# Mutating a minibinder against an Actinomyces response regulatory domain

Our target was a response regulatory domain-containing protein from Actinomyces.

Target sequence: MTSAPESDSVELLVFSDDSDTRQQVIEAVGRRPDKGLPRVTWFECATAEAVRLALKENPNRFAALVFDSEVKKFGGMGLAHELLTEMDSRPAVVMLTARPQDGWLSAWAHADAVVSRPLDPVAVAHAVAQAMRKQLAK

Starting binder: SNAELKELLKKFMTAFMIVFRKLIKEGKIDEDLDPFETFRNPTPEKVEFLVKIMKEGIEEVFSPDDPKVIELYKQSEKLLKYLKENQ

The predicted pose of the binder on its target:
């Protein structure tokens, strides 16, 4: 029994402690974030530890990470920076921020794309496509 | 300048988060603490508070000469000097 996985399907990770935020991201991207990109499936994490475990098990599992900077206890800015310092090659990160002026924090975390709230579905899909292109070009 | 402050903040934030993560892992500091409130709106008092609350945990978890601790104190002093002179 052998079949290749779907030739254009990749997995993405979404990290937020707010399930509505995770669902907004998933719905905004839909089947594909953009016409020229593969179909996506999602791995949802509510905690930073879940993200760490998934990446430790397989650092190359995800074609992009979507992090919510507003997660309580340990949010996306700190986690993105941690992964940058601890991984040989961190997957591309989309940062969801509370405000447009948080851009310098997203830069400190080396976010590959940024969406400030309110989470406009077109902006979210565009940012995910941008991050996926950066990741897949590696 | 605003650019100078941002550079000092980035260096302090990096040094701080390295030590902070270890202290959380060792159960020495409250993980509900949100240092990004201070990073967004730094004042000498807030920066001093962040360093103060970490100090006991640092002494329990790190050797006195750990380079990560030395770097944190160095960057905190640089940032504090700037904030006091420019605010």
């Amino acid at each position: 029994m052998t079949s290749a996985p779907e030739s254009d399907s990749v997995e993405l990770l979404v990290f937020s402690d707010d399930s509505d935020t995770r669902q907004q991201v998933i719905e905004a991207v839909g089947r594909r974030p953009d016409k020229g990109l593969p179909r996506v499936t999602w791995f949802e994490c509510a905690t930073a530890e879940a993200v760490r475990l998934a990446l430790k098990e397989n650092p190359n599992r995800f074609a992009a990470l979507v992090f919510d900077s507003e997660v309580k206890k340990f949010g996306g800015m700190g986690l993105a920076h941690e992964l940058l310092t601890e991984m040989d090659s961190r997957p591309a990160v989309v940062m969801l921020t509370a405000r447009p002026q948080d851009g310098w924090l997203s830069a400190w975390a080396h976010a590959d794309a940024v969406v400030s709230r309110p989470l406009d579905p077109v902006a979210v899909a565009h940012a995910v496509a941008q991050a996926m292109r950066k990741q897949l070009a590696k | 300048s605003n650019a100078e402050l941002k550079e000092l903040l980035k260096k302090f934030m990096t040094a701080f988060m390295i030590v902070f993560r270890k202290l959380i892992k060792e159960g020495k500091i409250d993980e509900d603490l949100d240092p990004f409130e201070t990073f967004r709106n730094p004042t000498p008092e807030k920066v001093e508070f962040l360093v103060k609350i970490m100090k006991e945990g640092i002494e329990e978890v790190f050797s006195p000469d750990d380079p990560k601790v030395i770097e944190l104190y160095k960057q905190s002093e640089k940032l504090l000097k700037y904030l006091k002179e420019n605010q």

Every structure and effect here came from a computer prediction of how the chains fit together, not from measurement.

## Helix 1 and the target's Phe74

We began with T14Y+I24R, which ranked lower than the starting design, our first baseline. In the binder's helix 1, Thr14 had rested against the target's His81 and hydrogen-bonded to its Trp108, whereas tyrosine only grazed Trp108. Arg24 kept isoleucine's contact with the target's Phe74 and added a salt bridge to its Glu82, but sat near its positively charged Arg52. Either the missing hydrogen bond or that repulsion could have contributed.

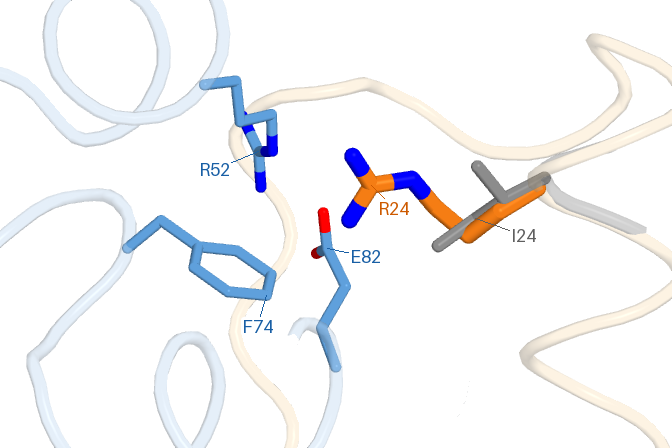
I24R near target Arg52, Phe74 and Glu82, with the old binder laid onto the new pose, the old side chain gray, the new one orange and target residues blue. Here and below, any dashes link polar atoms that lie close in one sampled model; the description keeps to bonds found in a majority of the models.

M17I, in the same helix, underperformed in silico. Methionine and isoleucine both lay against the target's Phe74 and Trp108, so the contacts did not explain the loss. Perhaps the stiffer, branched side chain fitted less comfortably.

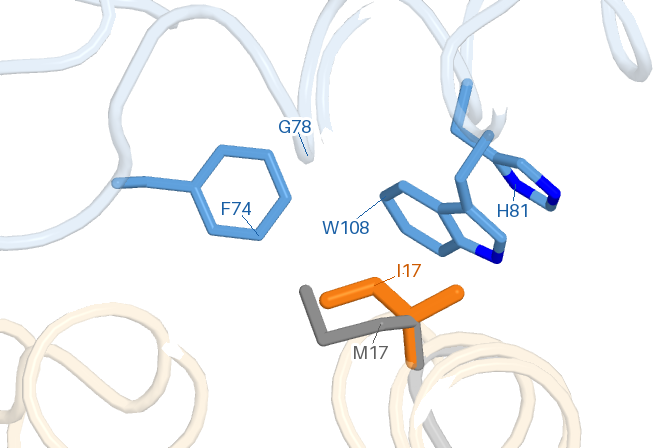
M17I beside target Phe74, Gly78, His81 and Trp108.

K6R+R21V+I24Y brought a predicted gain and became the baseline. Arg6 lost lysine's steady contact with the target's Trp104. Val21 stayed against the target's Phe74 and Glu82 but gave up a salt bridge to its Glu86, while Tyr24 offered Phe74 an aromatic partner.

The neighbours changed too. The binder's Lys25 now paired with the target's Glu82, despite lying against its Arg52, while binder Thr14 left target His81 and binder Met17 left target Phe74. A smaller residue at 21 may have made room for Lys25, though no single mutation could take the credit.

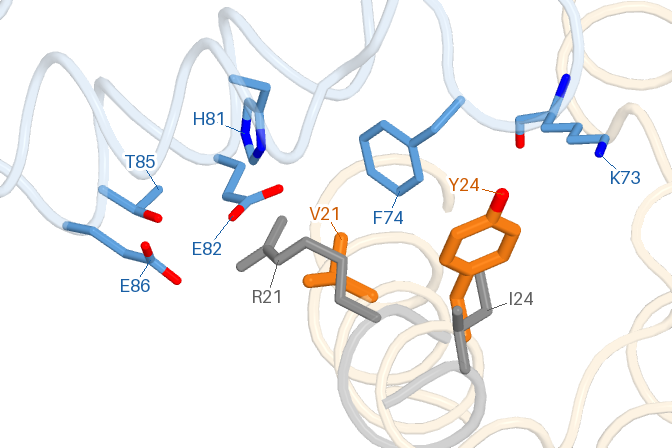
R21V and I24Y among target Lys73, Phe74, Glu82 and Glu86.

## Helix 2 and the surface around the target's Leu105

With K10A+F39Y+R40D came a large predicted loss, and the binder could no longer be placed reliably. In the baseline, its Lys10 had leaned on the target's Trp108, and Phe39 of helix 2 had brushed the target's Trp104. Binder Arg40 had formed salt bridges with target Glu70 and Asp102. Putting aspartate opposite those two acids was a plausible cause, although it was not tested alone.

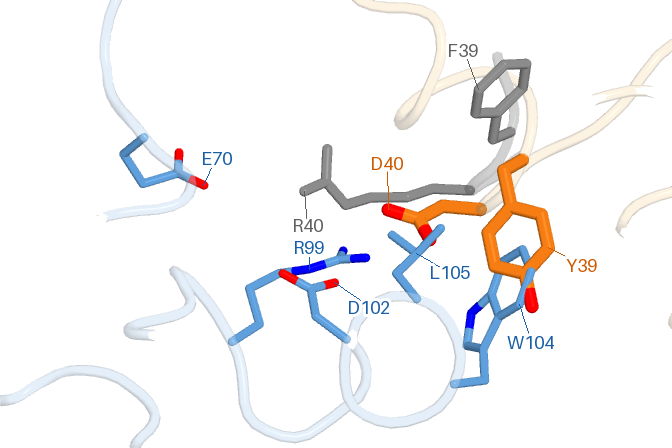
R40D and F39Y, laid onto the earlier design's pose, near target Glu70, Asp102 and Trp104.

The next mutant, Y24R+F36W, ranked below the baseline. Arg24 traded the target's Phe74 for a salt bridge to its Glu82, again near its Arg52, and the binder's Val21 also lost Phe74. On helix 2, Phe36 had nestled against the target's Met77, Gly78, Leu105 and Trp108, and the bulkier tryptophan missed Leu105. A new salt bridge from binder Asp32 to target Lys73 apparently could not offset the lost packing.

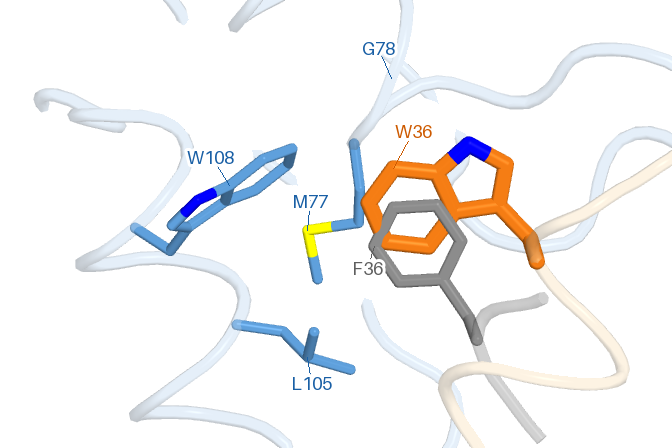
F36W with target Met77, Gly78, Leu105 and Trp108.

M13V+R40K was predicted to weaken binding. On helix 1, valine retained methionine's contacts with the target's Trp104 and Trp108 but fell short of its Leu105, and the binder's Lys10 shifted from Trp108 to Trp104. Lys40 preserved both of arginine's salt bridges and added a backbone hydrogen bond with the target's Arg99. Keeping the charge pairs was therefore not enough in this combination.

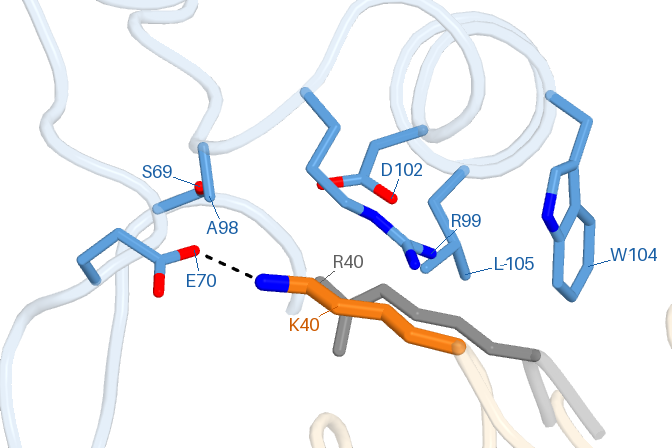
R40K near target Glu70, Arg99, Asp102 and Leu105.

## The middle of helix 1

T14M+F20Y ranked far lower, with no dependable arrangement of the two chains. Methionine lacked the hydroxyl with which the binder's Thr14 could hydrogen-bond to the target's Trp108. Tyrosine, meanwhile, added a polar group to a ring that had only skimmed the target's Phe74. Either might have mattered, but there were no trustworthy new contacts to judge by.

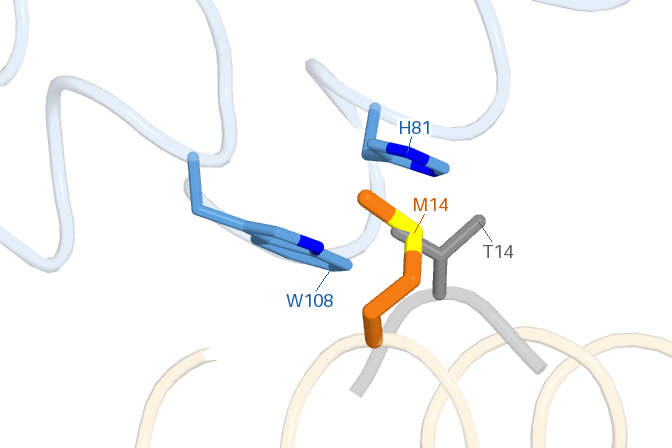
T14M beside target His81 and Trp108.

Then came K10Q+T14K+Y24I, which underperformed heavily in silico and left the binder's placement uncertain. Its Lys10 and Thr14 had both engaged the target's Trp108, and its Tyr24 had met the target's Phe74. Tyrosine, methionine and lysine at position 14 had now all accompanied losses. That suggested a preference for a small hydrogen-bonding residue, although each had come with other mutations.

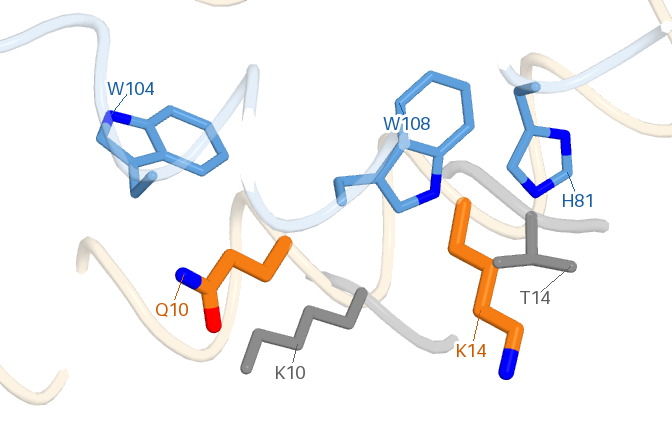
K10Q and T14K near target His81, Trp104 and Trp108.

## The binder's loop and its flanking helices

For V21Q+E31Y+F39I, the predicted loss was large, and no convincing complex emerged. Glutamine put a polar group where the binder's Val21 had met the target's Phe74 and Glu82. Tyrosine removed the loop charge that had paired with the target's Lys73, and isoleucine replaced a ring at the edge of its Trp104. Their separate costs remained unknown.

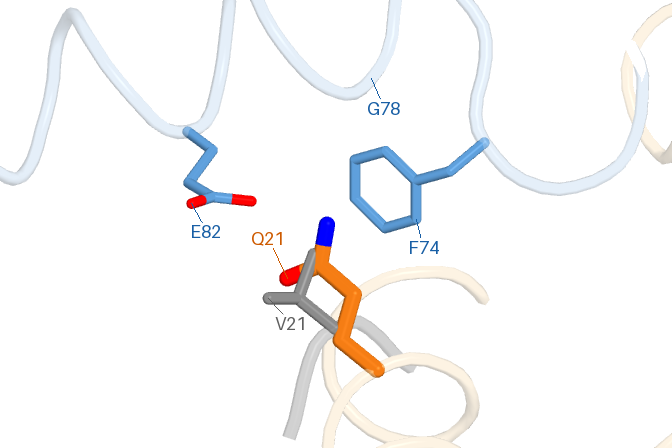
V21Q with target Phe74, Gly78 and Glu82.

A single charge reversal in helix 2, E37K, ranked lower than the baseline. Neither side chain touched the target consistently, so direct contacts gave no explanation. Longer-range electrostatics or an effect within the binder were possibilities.

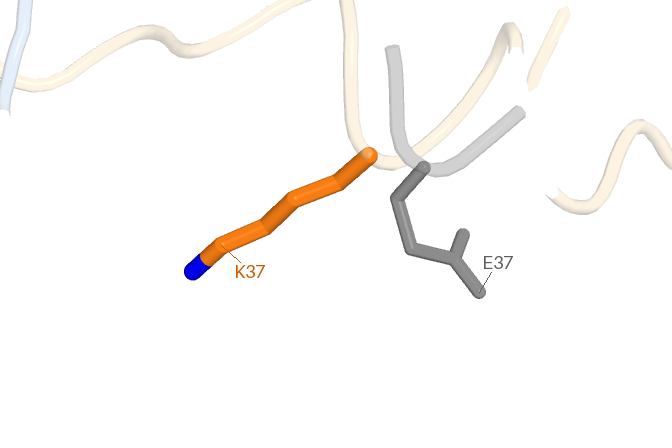
E37K, with no target residue close enough to be drawn.

A single mutation in the loop, I29V, outperformed the baseline in silico and was carried forward. Here too, neither residue had a lasting contact with the target. Trimming one carbon might have let the loop settle differently, but the contacts offered no evidence for that.

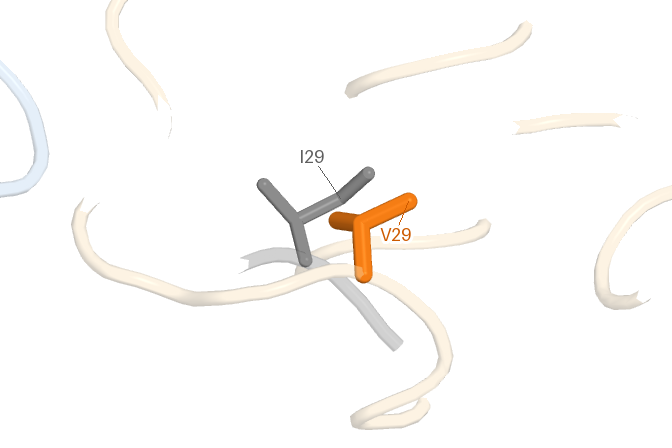
I29V, with no target residue near enough to appear.

## The target's tryptophan pair

K10L+K11P, in helix 1, was predicted to strengthen binding and gave us a new baseline. Where the binder's Lys10 had touched only the target's Trp108, leucine reached both Trp104 and Trp108, a sensible match between a nonpolar side chain and two broad rings. Pro11, like the lysine before it, stayed clear of the target. Binder Met13 lost target Leu105, and binder Glu31 stopped packing against target Lys73 while keeping its salt bridge.

Leucine offered the easier explanation, since proline usually strains a helix, but proline might also have reshaped this stretch usefully.

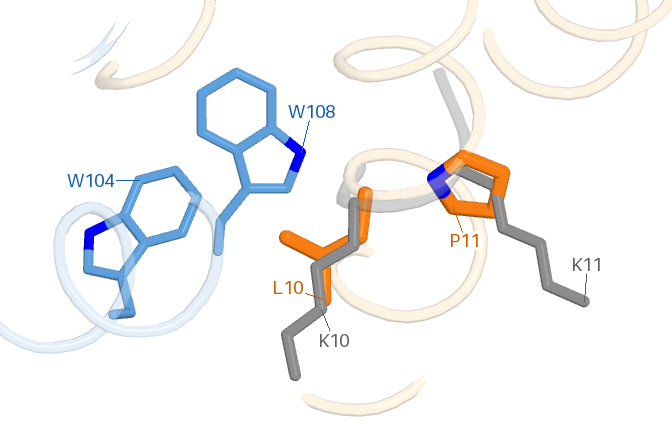
K10L and K11P beside target Trp104 and Trp108.

R6E+E31F ranked far below this baseline. By now the binder's Arg6 lay against the target's Trp104, and glutamate kept that contact with the opposite charge. In the loop, phenylalanine gave up Glu31's salt bridge to the target's Lys73 and found no replacement partner. The broken bridge was one likely cost, and an acid may also have suited the electron-rich tryptophan ring less well than arginine.

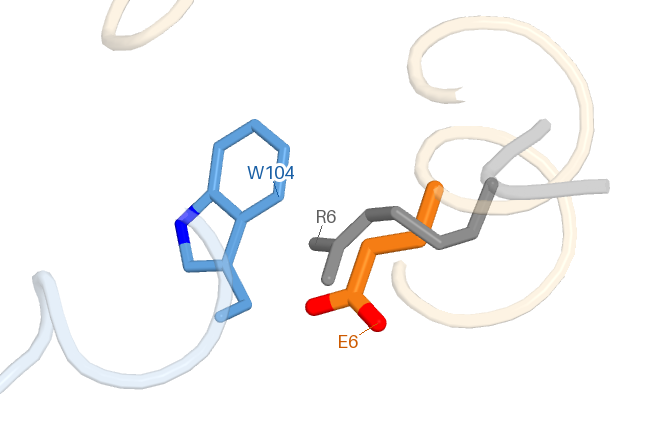
R6E next to target Trp104.

## From the target's Lys73 to its Gly78

On its own, Y24N produced a large predicted loss. The binder's Tyr24 had spread across the target's Lys73 and Phe74, while asparagine scarcely reached Phe74. With nothing else mutated, we had good reason to infer that this part of helix 1 needed a broad packing surface, which a short polar amide could not supply.

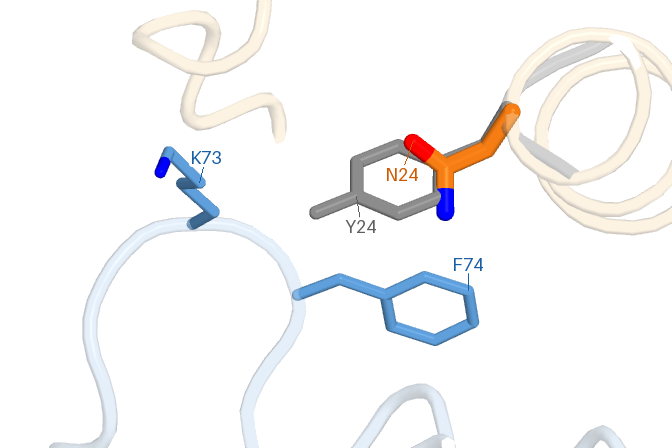
Y24N facing target Lys73 and Phe74.

F36Y, on helix 2, was predicted to weaken binding sharply. Tyrosine remained against the target's Met77 and Gly78, and even hydrogen-bonded to the Gly78 backbone, but lost its contacts with Leu105 and Trp108. Accommodating one hydroxyl seemed to have drawn the ring away from those nonpolar partners. Tryptophan here had also lost Leu105, consistent with a site closely fitted to phenylalanine.

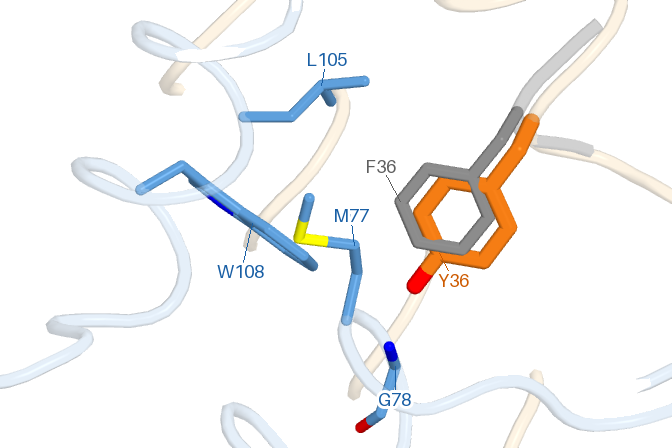
F36Y among target Met77, Gly78, Leu105 and Trp108.

## Along the length of helix 1

R6K+L10K+V21R restored three starting residues and ranked much lower. Lys6 still met the target's Trp104, but Lys10 reached only its Trp108. Arg21 kept valine's contacts and added a hydrogen bond to target Thr85 and a salt bridge to target Glu86, while the binder's Lys25 lost its bridge to target Glu82. This mirrored the earlier exchange and suggested that Arg21 and Lys25 competed for the same acidic patch.

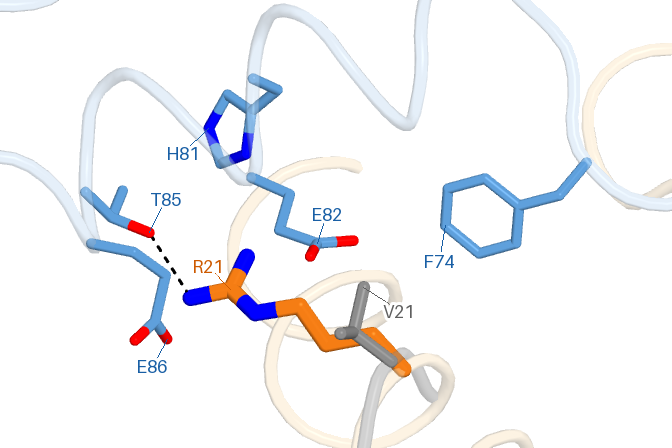
V21R near target Phe74, Glu82, Thr85 and Glu86.

The mutant L10Q+Y24V underperformed the baseline in silico. Glutamine held on to the target's Trp108 but not its Trp104, and valine lost both of tyrosine's partners, the target's Lys73 and Phe74. The binder's Met13 regained target Leu105, which apparently did not make up for thinner packing at two sites.

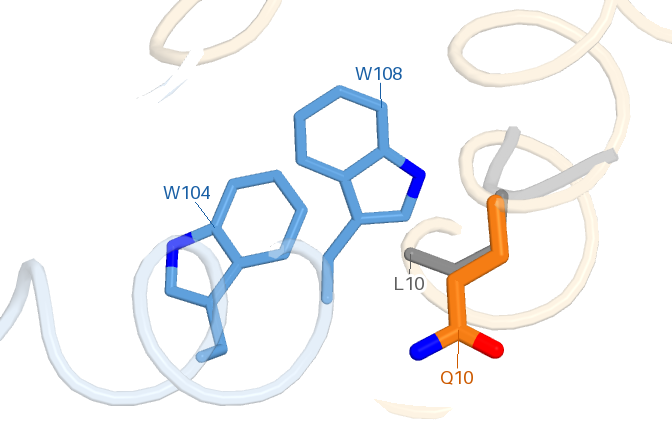
L10Q beside target Trp104 and Trp108.

R6E+L10Q+Y24I gave a predicted loss. Glu6 stayed on the target's Trp104, while Gln10 again let go of it. Ile24 kept the target's Phe74 but not its Lys73, which also lost its salt bridge to the binder's Glu31. Reduced packing and that missing bridge were plausible causes. The drop was smaller than with R6E+E31F, hinting that R6E alone had not accounted for that earlier result.

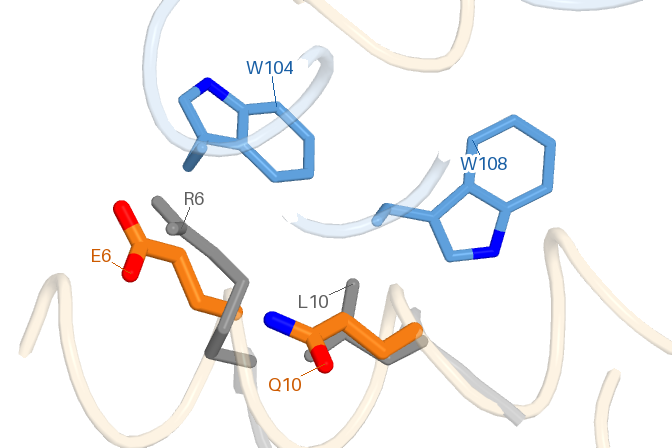
L10Q and R6E with target Trp104 and Trp108.

## The whole interface

The best design carried K6R+K10L+K11P+R21V+I24Y+I29V. It ranked far higher than the start, and its interface was predicted with confidence.

Final binder: SNAELRELLLPFMTAFMIVFVKLYKEGKVDEDLDPFETFRNPTPEKVEFLVKIMKEGIEEVFSPDDPKVIELYKQSEKLLKYLKENQ

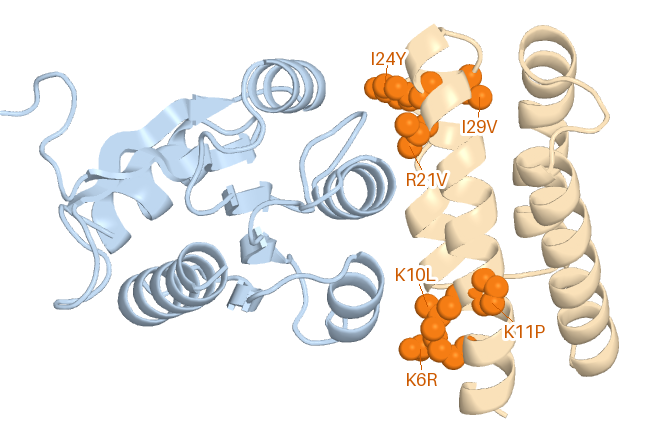
The final complex, with the target pale blue, the binder pale orange and the side chains that differ from the start as orange spheres.

So what did this target want from a binder? The predictions favored nonpolar cover for its Trp104 and Trp108, supplied by the binder's Leu9, Leu10, Met13 and Met17, with Arg6 alongside and a hydrogen bond from the small Thr14. Around the target's Phe74, they favored an aromatic Tyr24 and a compact Val21, joined by Phe20. On helix 2, they preferred phenylalanine at 36, spanning the target's Met77, Gly78, Leu105 and Trp108.

Complementary charges bordered that packing. The binder's Lys25 paired with target Glu82 and Glu86, its Glu31 and Asp32 with target Lys73, and its Arg40 with target Asp102. Away from the interface, binder Val29 was preferred to isoleucine and Glu37 to lysine, for reasons the contacts did not reveal.

At the interface, single mutations argued against a short polar residue at 24, a ring hydroxyl at 36 and isoleucine at 17. Combined mutations argued, less directly, against enlarging residue 14, removing the acid at 31 or placing one at 40. Above all, the predictions favored keeping the target's aromatic rings covered over trading that packing for another hydrogen bond or salt bridge.